Researcher: The target is a DUF3783 domain-containing protein from Eubacteriales.

Target sequence: MKETVLLFHIQDEVRLQALKRILMLMKVRVKVVDKADYLQPVGYLAGIKELQTEQIYEGDELEEEMMIMAGFSNQQVDTLLAKMRKASLAKIHYKAILTPMNATWSTLQLYEELKKEHEYMLQMHSKK

Starting minibinder: SELDDYKKLLRLLKEIIDEIEKVTNEEELEEVIRRFKSEEELRFFINAFIDYINFYRKNGGEISFEEFLDDFLKQYIIVRIDFLEDMIEELEQ

This is the structural model for those sequences.
Amino acid sequence: MKETVLLFHIQDEVRLQALKRILMLMKVRVKVVDKADYLQPVGYLAGIKELQTEQIYEGDELEEEMMIMAGFSNQQVDTLLAKMRKASLAKIHYKAILTPMNATWSTLQLYEELKKEHEYMLQMHSKK
Amino acid sequence: SELDDYKKLLRLLKEIIDEIEKVTNEEELEEVIRRFKSEEELRFFINAFIDYINFYRKNGGEISFEEFLDDFLKQYIIVRIDFLEDMIEELEQ
Repeated sequence: MKETVLLFHIQDEVRLQALKRILMLMKVRVKVVDKADYLQPVGYLAGIKELQTEQIYEGDELEEEMMIMAGFSNQQVDTLLAKMRKASLAKIHYKAILTPMNATWSTLQLYEELKKEHEYMLQMHSKK
Repeated sequence: SELDDYKKLLRLLKEIIDEIEKVTNEEELEEVIRRFKSEEELRFFINAFIDYINFYRKNGGEISFEEFLDDFLKQYIIVRIDFLEDMIEELEQ
């Protein structure tokens, strides 16, 4: 599939434009996802057209920024992450790779799973 | 400390991805998972890897083992390594 990055709730316009520039130079398709589409499967948002649903989301915006990388090689993932770090872009803590397993999940479902995973990592020292 | 815990997890994730890079089939992948199962700090991730393996087995006719390994499992680990590197950097500032 064509390399695509989905961006969700990027709060700062300067940061958004800097990230878009990096992605453009890497020849990666960029989609800033509208809140109304948060009930669509993330695979549909990334271009898997047969996954589309009829649902419209009218609830609250995500609390945190999120980024999904779709169709990347391992080298492309490494390159993007390195370029973001070198550009001092604010950390987007919720990053995911589009997989066959999560492609059918909505934005909201994927966001909650990332939140659980990050809470686990942030609490590791307290388990000792 | 919190910093030491993140550094330990980061080291373990780098070790397991290095071993996964050498894997050529499902049996070899399972052996890597087994060797790292005793590392308590990796428990959440070992469970996630098992979930990915189970998904691959249910859908084995739809994706190749190489696609599963390179496009999904390795990339999942790469992104989590990046998260830990970010957290360590923040704590050291």

All structures and binding outcomes here are computed predictions, not measurements.

What do the binder changes D70->T and F72->A do?

Modeller: They are predicted to be neutral, so the start remains the working design. Both sit in binder helix 4. T70 loses a backbone hydrogen bond to target N74, and alanine gives up the ring's packing on the target's T99 and P100 loop, apparently at little cost.

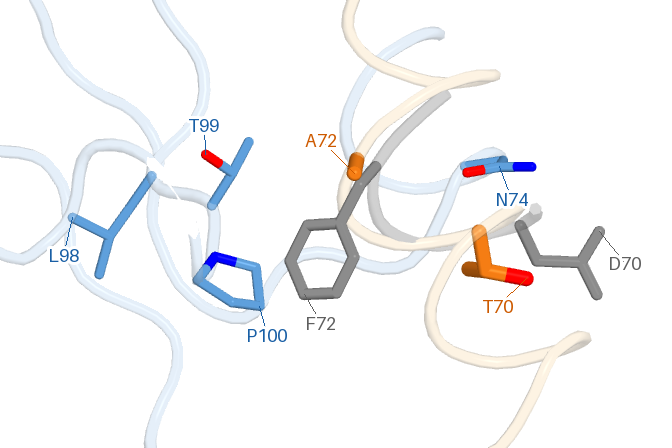
Binder changes F72->A and D70->T near target N74, T99 and P100, with old side chains gray, new ones orange and target residues blue. These views use one predicted model apiece and draw its polar contacts as dashes; the text goes by what most predictions agree on, which may be fewer bonds.

Researcher: What about Y6->N with E40->S?

Modeller: That variant is predicted to bind more weakly. In helix 1, Y6 rests against target L122, whereas the small, polar asparagine only grazes target M121. Position 40 makes little contact either way, so lost hydrophobic packing is the likelier cause.

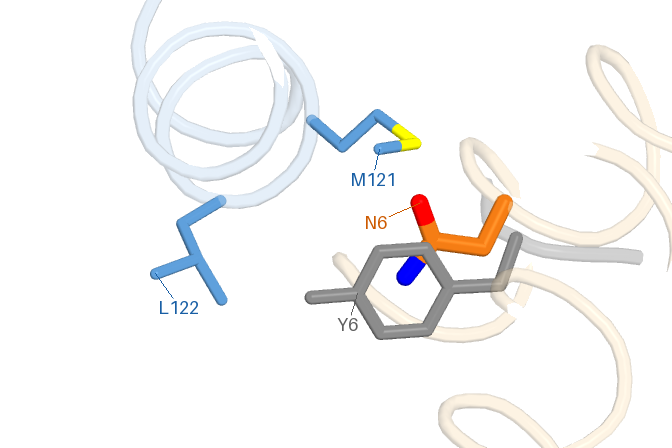
Binder Y6->N beside target M121 and L122.

Researcher: And F55->Y with E89->D?

Modeller: No real change is predicted. In helix 3, tyrosine keeps the packing on target P100 and M101 and adds a hydrogen bond to the P100 backbone. The shorter D89 keeps its salt bridge to target R85 but loses the one to K91.

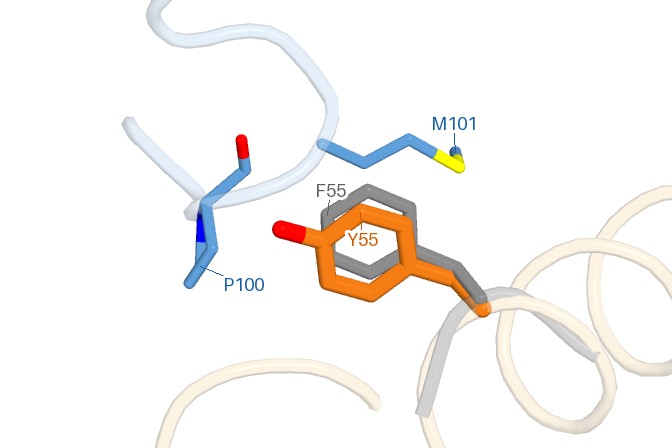
Binder F55->Y beside target P100 and M101.

Researcher: How do L84->F and D86->N fare?

Modeller: The predicted effect is neutral. Phenylalanine lies against target M121 as leucine does. Uncharged N86 trades salt bridges with target R85, K91 and K95 for a hydrogen bond to R85, which suggests those bridges are individually dispensable.

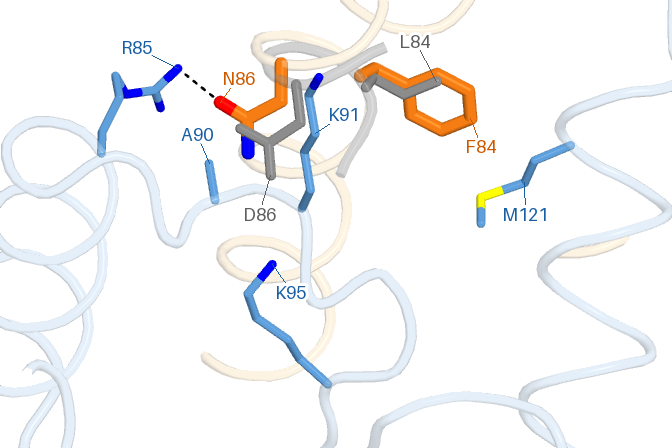
Binder D86->N and L84->F with target R85, K91, K95 and M121.

Researcher: Suppose the changes are Q75->E and D86->H.

Modeller: They are predicted to destabilize the complex severely. In helix 4, Q75 hydrogen-bonds to target N74 and the backbone of target F72, and packs against V77 and I97. Glutamate, which cannot donate hydrogen bonds, retains almost none of this. H86 exchanges its salt bridges for a bond to the target's A90 backbone. Since N86 is tolerated, I suspect position 75, though it isn't isolated.

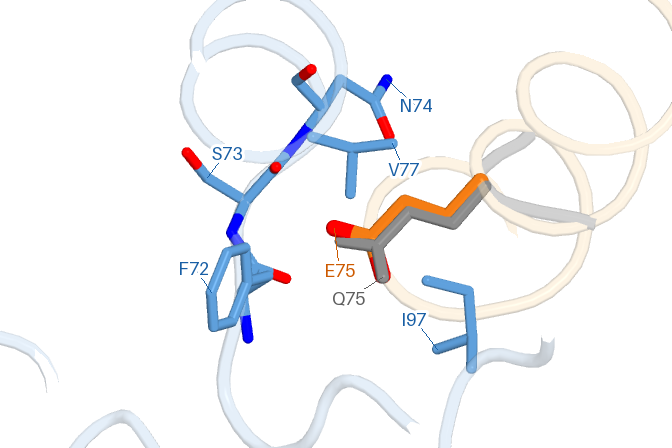
Binder Q75->E among target F72, N74, V77 and I97.

Researcher: What comes of Y6->L, V79->M, F83->W and E90->M?

Modeller: Together they are expected to hurt. L6 moves from target L122 to H125. In helix 4, M79 additionally reaches target M69 and L81, W83 leaves target H93 but hydrogen-bonds to H118, and M90 makes no lasting contact. Binder E41 loses target M124, and D86 its bridge to target K91. These mixed shifts identify no single culprit.

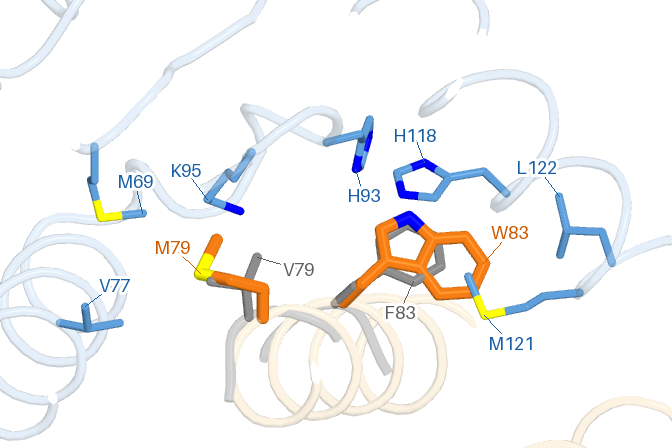
Binder V79->M and F83->W near target M69, H93, K95 and H118.

Researcher: Take D5->L, Y6->I and D82->L.

Modeller: Predicted binding is about the same, although the pose shifts. L5 replaces polar links to target H125 and K128 with packing on M124 and H125, while I6 hardly reaches the target. L82 gives up salt bridges to target R85 and K95 and settles against N74, V77 and D78. Gains and losses may cancel.

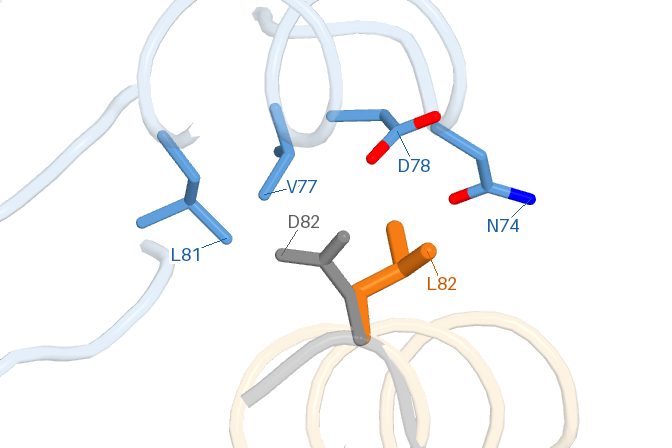
Binder D82->L near target N74, V77, D78 and L81, with the old binder laid onto the new pose.

Researcher: What about D70->N, I78->E and R80->V?

Modeller: This set is predicted to be neutral too. N70 preserves the backbone bond to target N74, but E78 brings a like charge near target D78. V80 contacts target M121, losing arginine's salt bridge to E117 and hydrogen bond to the K95 backbone. The contacts don't explain why this costs so little.

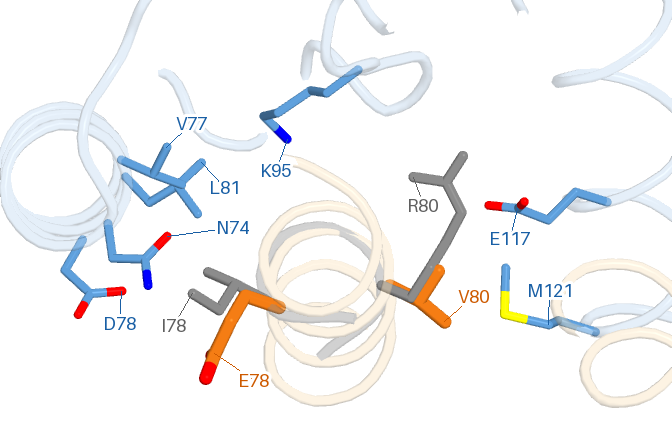
Binder R80->V and I78->E with target D78, K95, E117 and M121.

Researcher: And R80->P with D82->E?

Modeller: The predicted effect is negative. P80 loses arginine's links, and E82 still pairs with target R85 but no longer K95. Binder F72 also leaves target T99 and P100. Because valine is tolerated at 80, proline's disruption of helix 4 is a plausible cause.

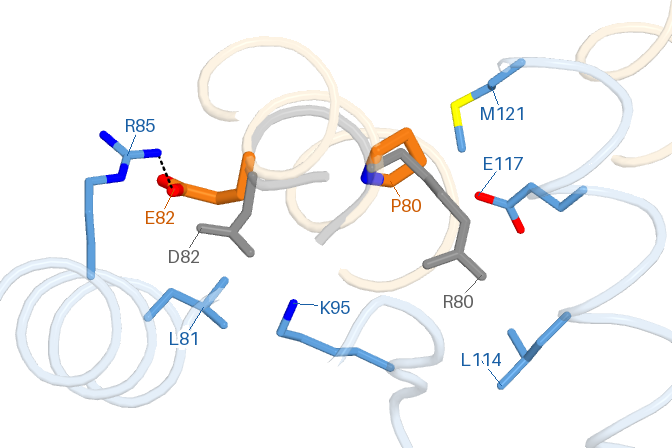
Binder D82->E and R80->P with target R85, K95 and E117.

Researcher: How about E2->V, V79->W, D82->Y and F83->H?

Modeller: Binding is predicted to be far weaker, and the binder cannot be placed reliably. In the working design, E2 touches target H125, V79 sits against target K95 and I97, and F83 against target H93, H118 and M121. Large rings at 79 and 82 may crowd helix 4's binding face, but that is conjecture.

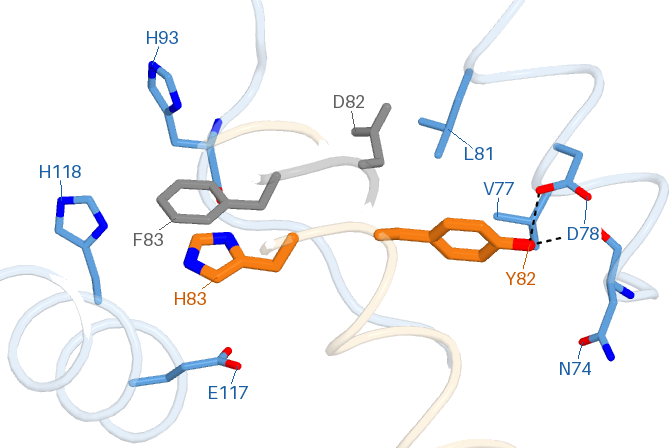
Binder D82->Y and F83->H near target D78, L81, H93 and H118.

Researcher: What do F55->V, F72->K, K74->D and E85->P do?

Modeller: They are expected to hurt badly, leaving no dependable pose. They remove both rings covering target P100, add an acid near target N74, and replace a partner of target R85 with a proline in helix 4. Any of these could contribute.

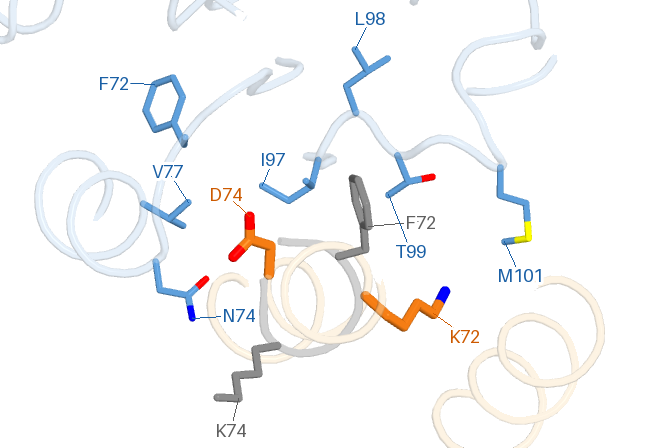
Binder F72->K and K74->D near target N74, I97 and T99, with the variant laid onto the earlier design's pose.

Researcher: And R43->E with F45->Y?

Modeller: This pair is predicted to stabilize the complex, and it becomes the working design. In helix 3, Y45 keeps the packing on target M121 and adds packing and a hydrogen bond with E117, which binder Y76 relinquishes. Position 43 only brushes target Y120 either way, so the tyrosine's hydroxyl, a good partner for an acid, is the likelier contributor.

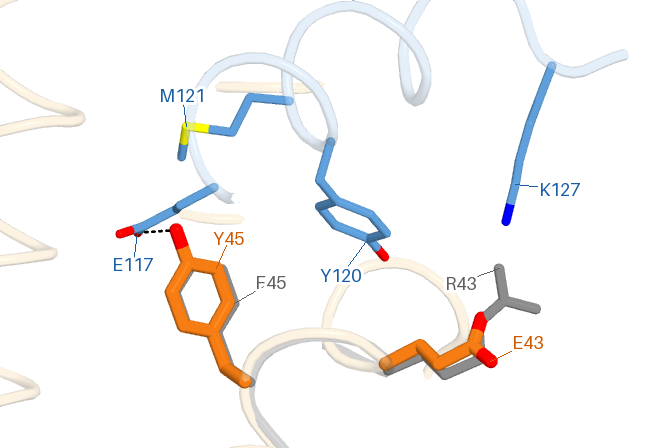
Binder F45->Y and R43->E with target E117, Y120 and M121.

Researcher: What happens with Y52->T and F72->S?

Modeller: Predicted binding hardly moves. In helix 3, T52 loses most of tyrosine's contact with target T99 and M101, while S72 keeps T99 but not P100. As in the first round, this patch seems to tolerate smaller side chains.

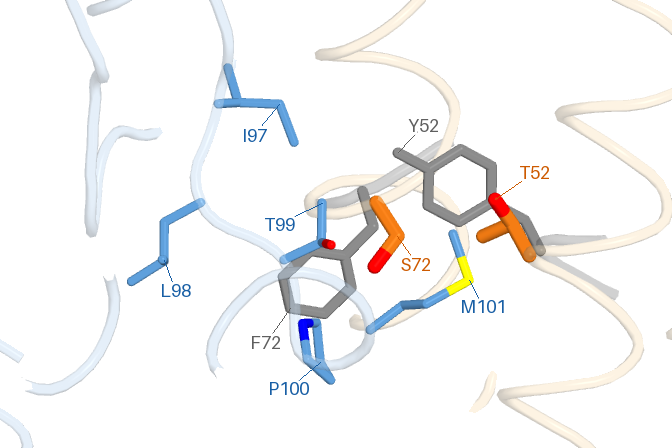
Binder F72->S and Y52->T beside target T99, P100 and M101.

Researcher: Consider S1->L, E43->K, F55->L and E85->D.

Modeller: The combination is predicted to be deleterious. L1, at the binder's tip, gains contact with target M124 and H125, and K43 has no stable partner. L55 keeps target M101 but loses P100, and the shorter D85 loses the salt bridge to target R85. These losses may outweigh the gain.

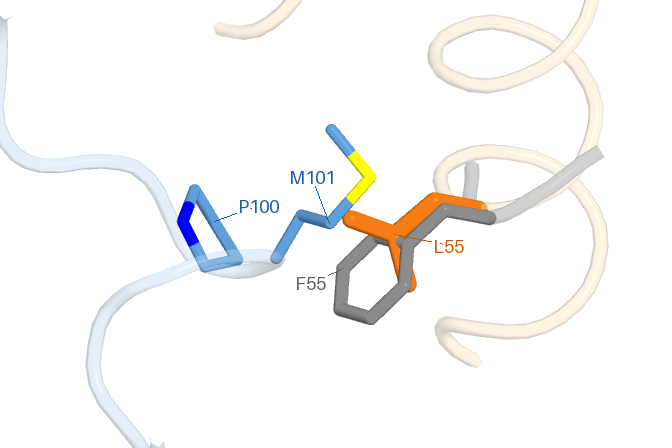
Binder F55->L beside target P100 and M101.

Researcher: What about K74->E, D82->E and D86->K?

Modeller: The predicted effect is strongly negative, with no trustworthy pose. D82 and D86 both pair with target R85 and K95, so lysine at 86 would face positive charges. Repulsion is plausible, though the other changes may matter too.

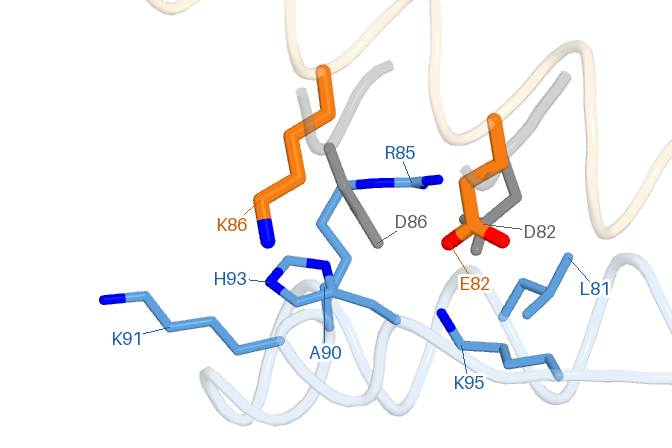
Binder D86->K and D82->E near target R85, K91 and K95.

Researcher: And F44->A, R80->Y and L84->E?

Modeller: That variant is predicted to bind much more weakly, in a shifted pose. Helix 3 loses F44's packing on target E117 and Y120, with alanine meeting M124 instead. Y80 trades arginine's polar links for target M121, while E84 leaves M121 to hydrogen-bond with H125. Losing several holds on one target helix together may be too much.

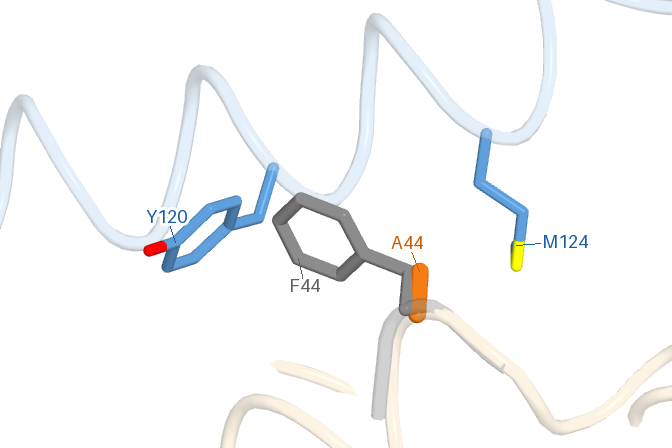
Binder F44->A near target Y120 and M124, with the old binder laid onto the new pose.

Researcher: How do Y6->L, A48->R and D51->K fare?

Modeller: They are predicted to be beneficial and join the working design. In helix 3, A48 has no lasting target contact, but arginine is long enough to form a salt bridge with target E113. L6 keeps target M121 and swaps M124 for H125, while K51 finds no steady partner. L6 also appears in an earlier, unfavorable set, so R48 is the likelier source.

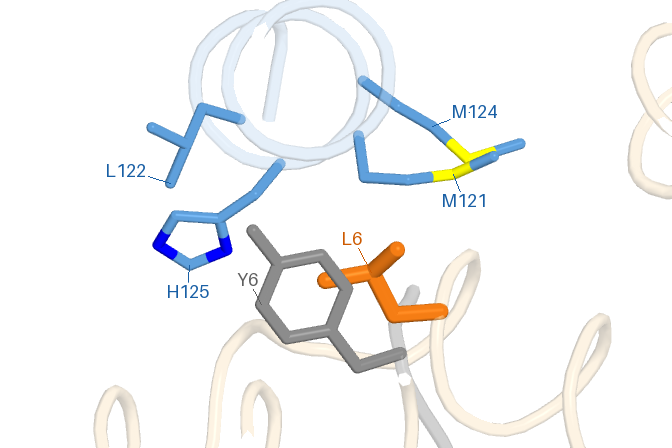
Binder Y6->L among target M121, L122, M124 and H125.

Researcher: What about E2->L, Y76->Q, D82->K and M87->F?

Modeller: The binder is predicted to bind more tightly, with a shifted pose, and all four are kept. L2 now packs against target L122, and Q76 against I97 and T99, where their predecessors make little contact. K82 turns from target R85 and K95 to pair with D78 and rest on V77. F87 adds target H93 to methionine's contacts with H118, M121 and L122. None can be credited alone.

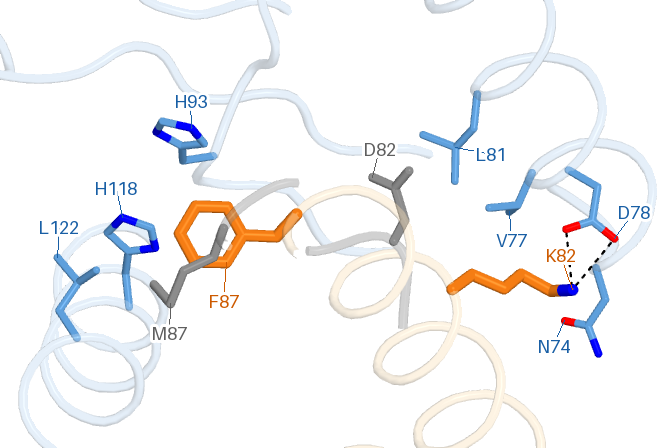
Binder M87->F and D82->K with target V77, D78, H93, H118 and L122.

Researcher: Which design is best overall?

Modeller: This last one, which is predicted to bind far more tightly than the start and has a confidently modelled interface.

Final sequence: SLLDDLKKLLRLLKEIIDEIEKVTNEEELEEVIRRFKSEEELEFYINRFIKYINFYRKNGGEISFEEFLDDFLKQQIIVRIKFLEDFIEELEQ

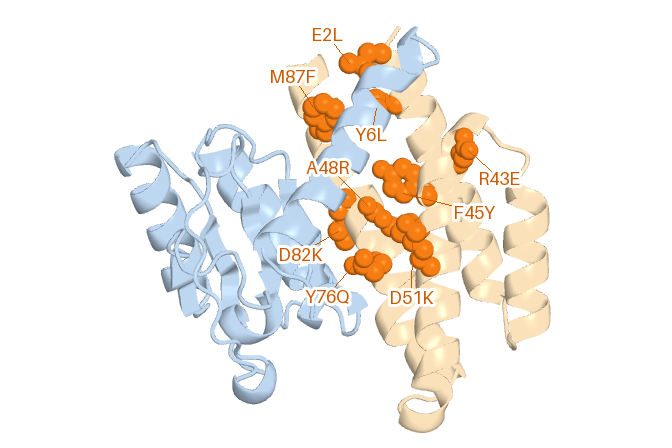
The final complex, with the target pale blue, the binder pale orange and side chains that differ from the start as orange spheres.

Researcher: So what does this target want from a binder?

Modeller: The predictions favor hydrophobic cover for the target helix bearing Y120, M121, L122 and M124, supplied by binder L2, L6, L9, F44 and F87. They favor hydrogen-bond donors and positive charges at the nearby acids, with binder Y45, R48 and R80 meeting target E117, and R48 also meeting E113.

Along binder helix 4, they favor glutamine at 75 for the backbone of target F72, a compact V79 against target I97, and F83 against target M69, V77 and L81. Charges should match their neighbors: binder K82 faces target D78, while binder D86 and E89 face target R85. Near target P100, a ring at binder 55 looks preferable, whereas 52 and 72 can shrink.

They argue against prolines in helix 4, glutamate at 75, lysine at 86, bulkier residues at 79, and stripping the packing at 44 and 84 together. Each warning comes from combined changes, so it remains an inference.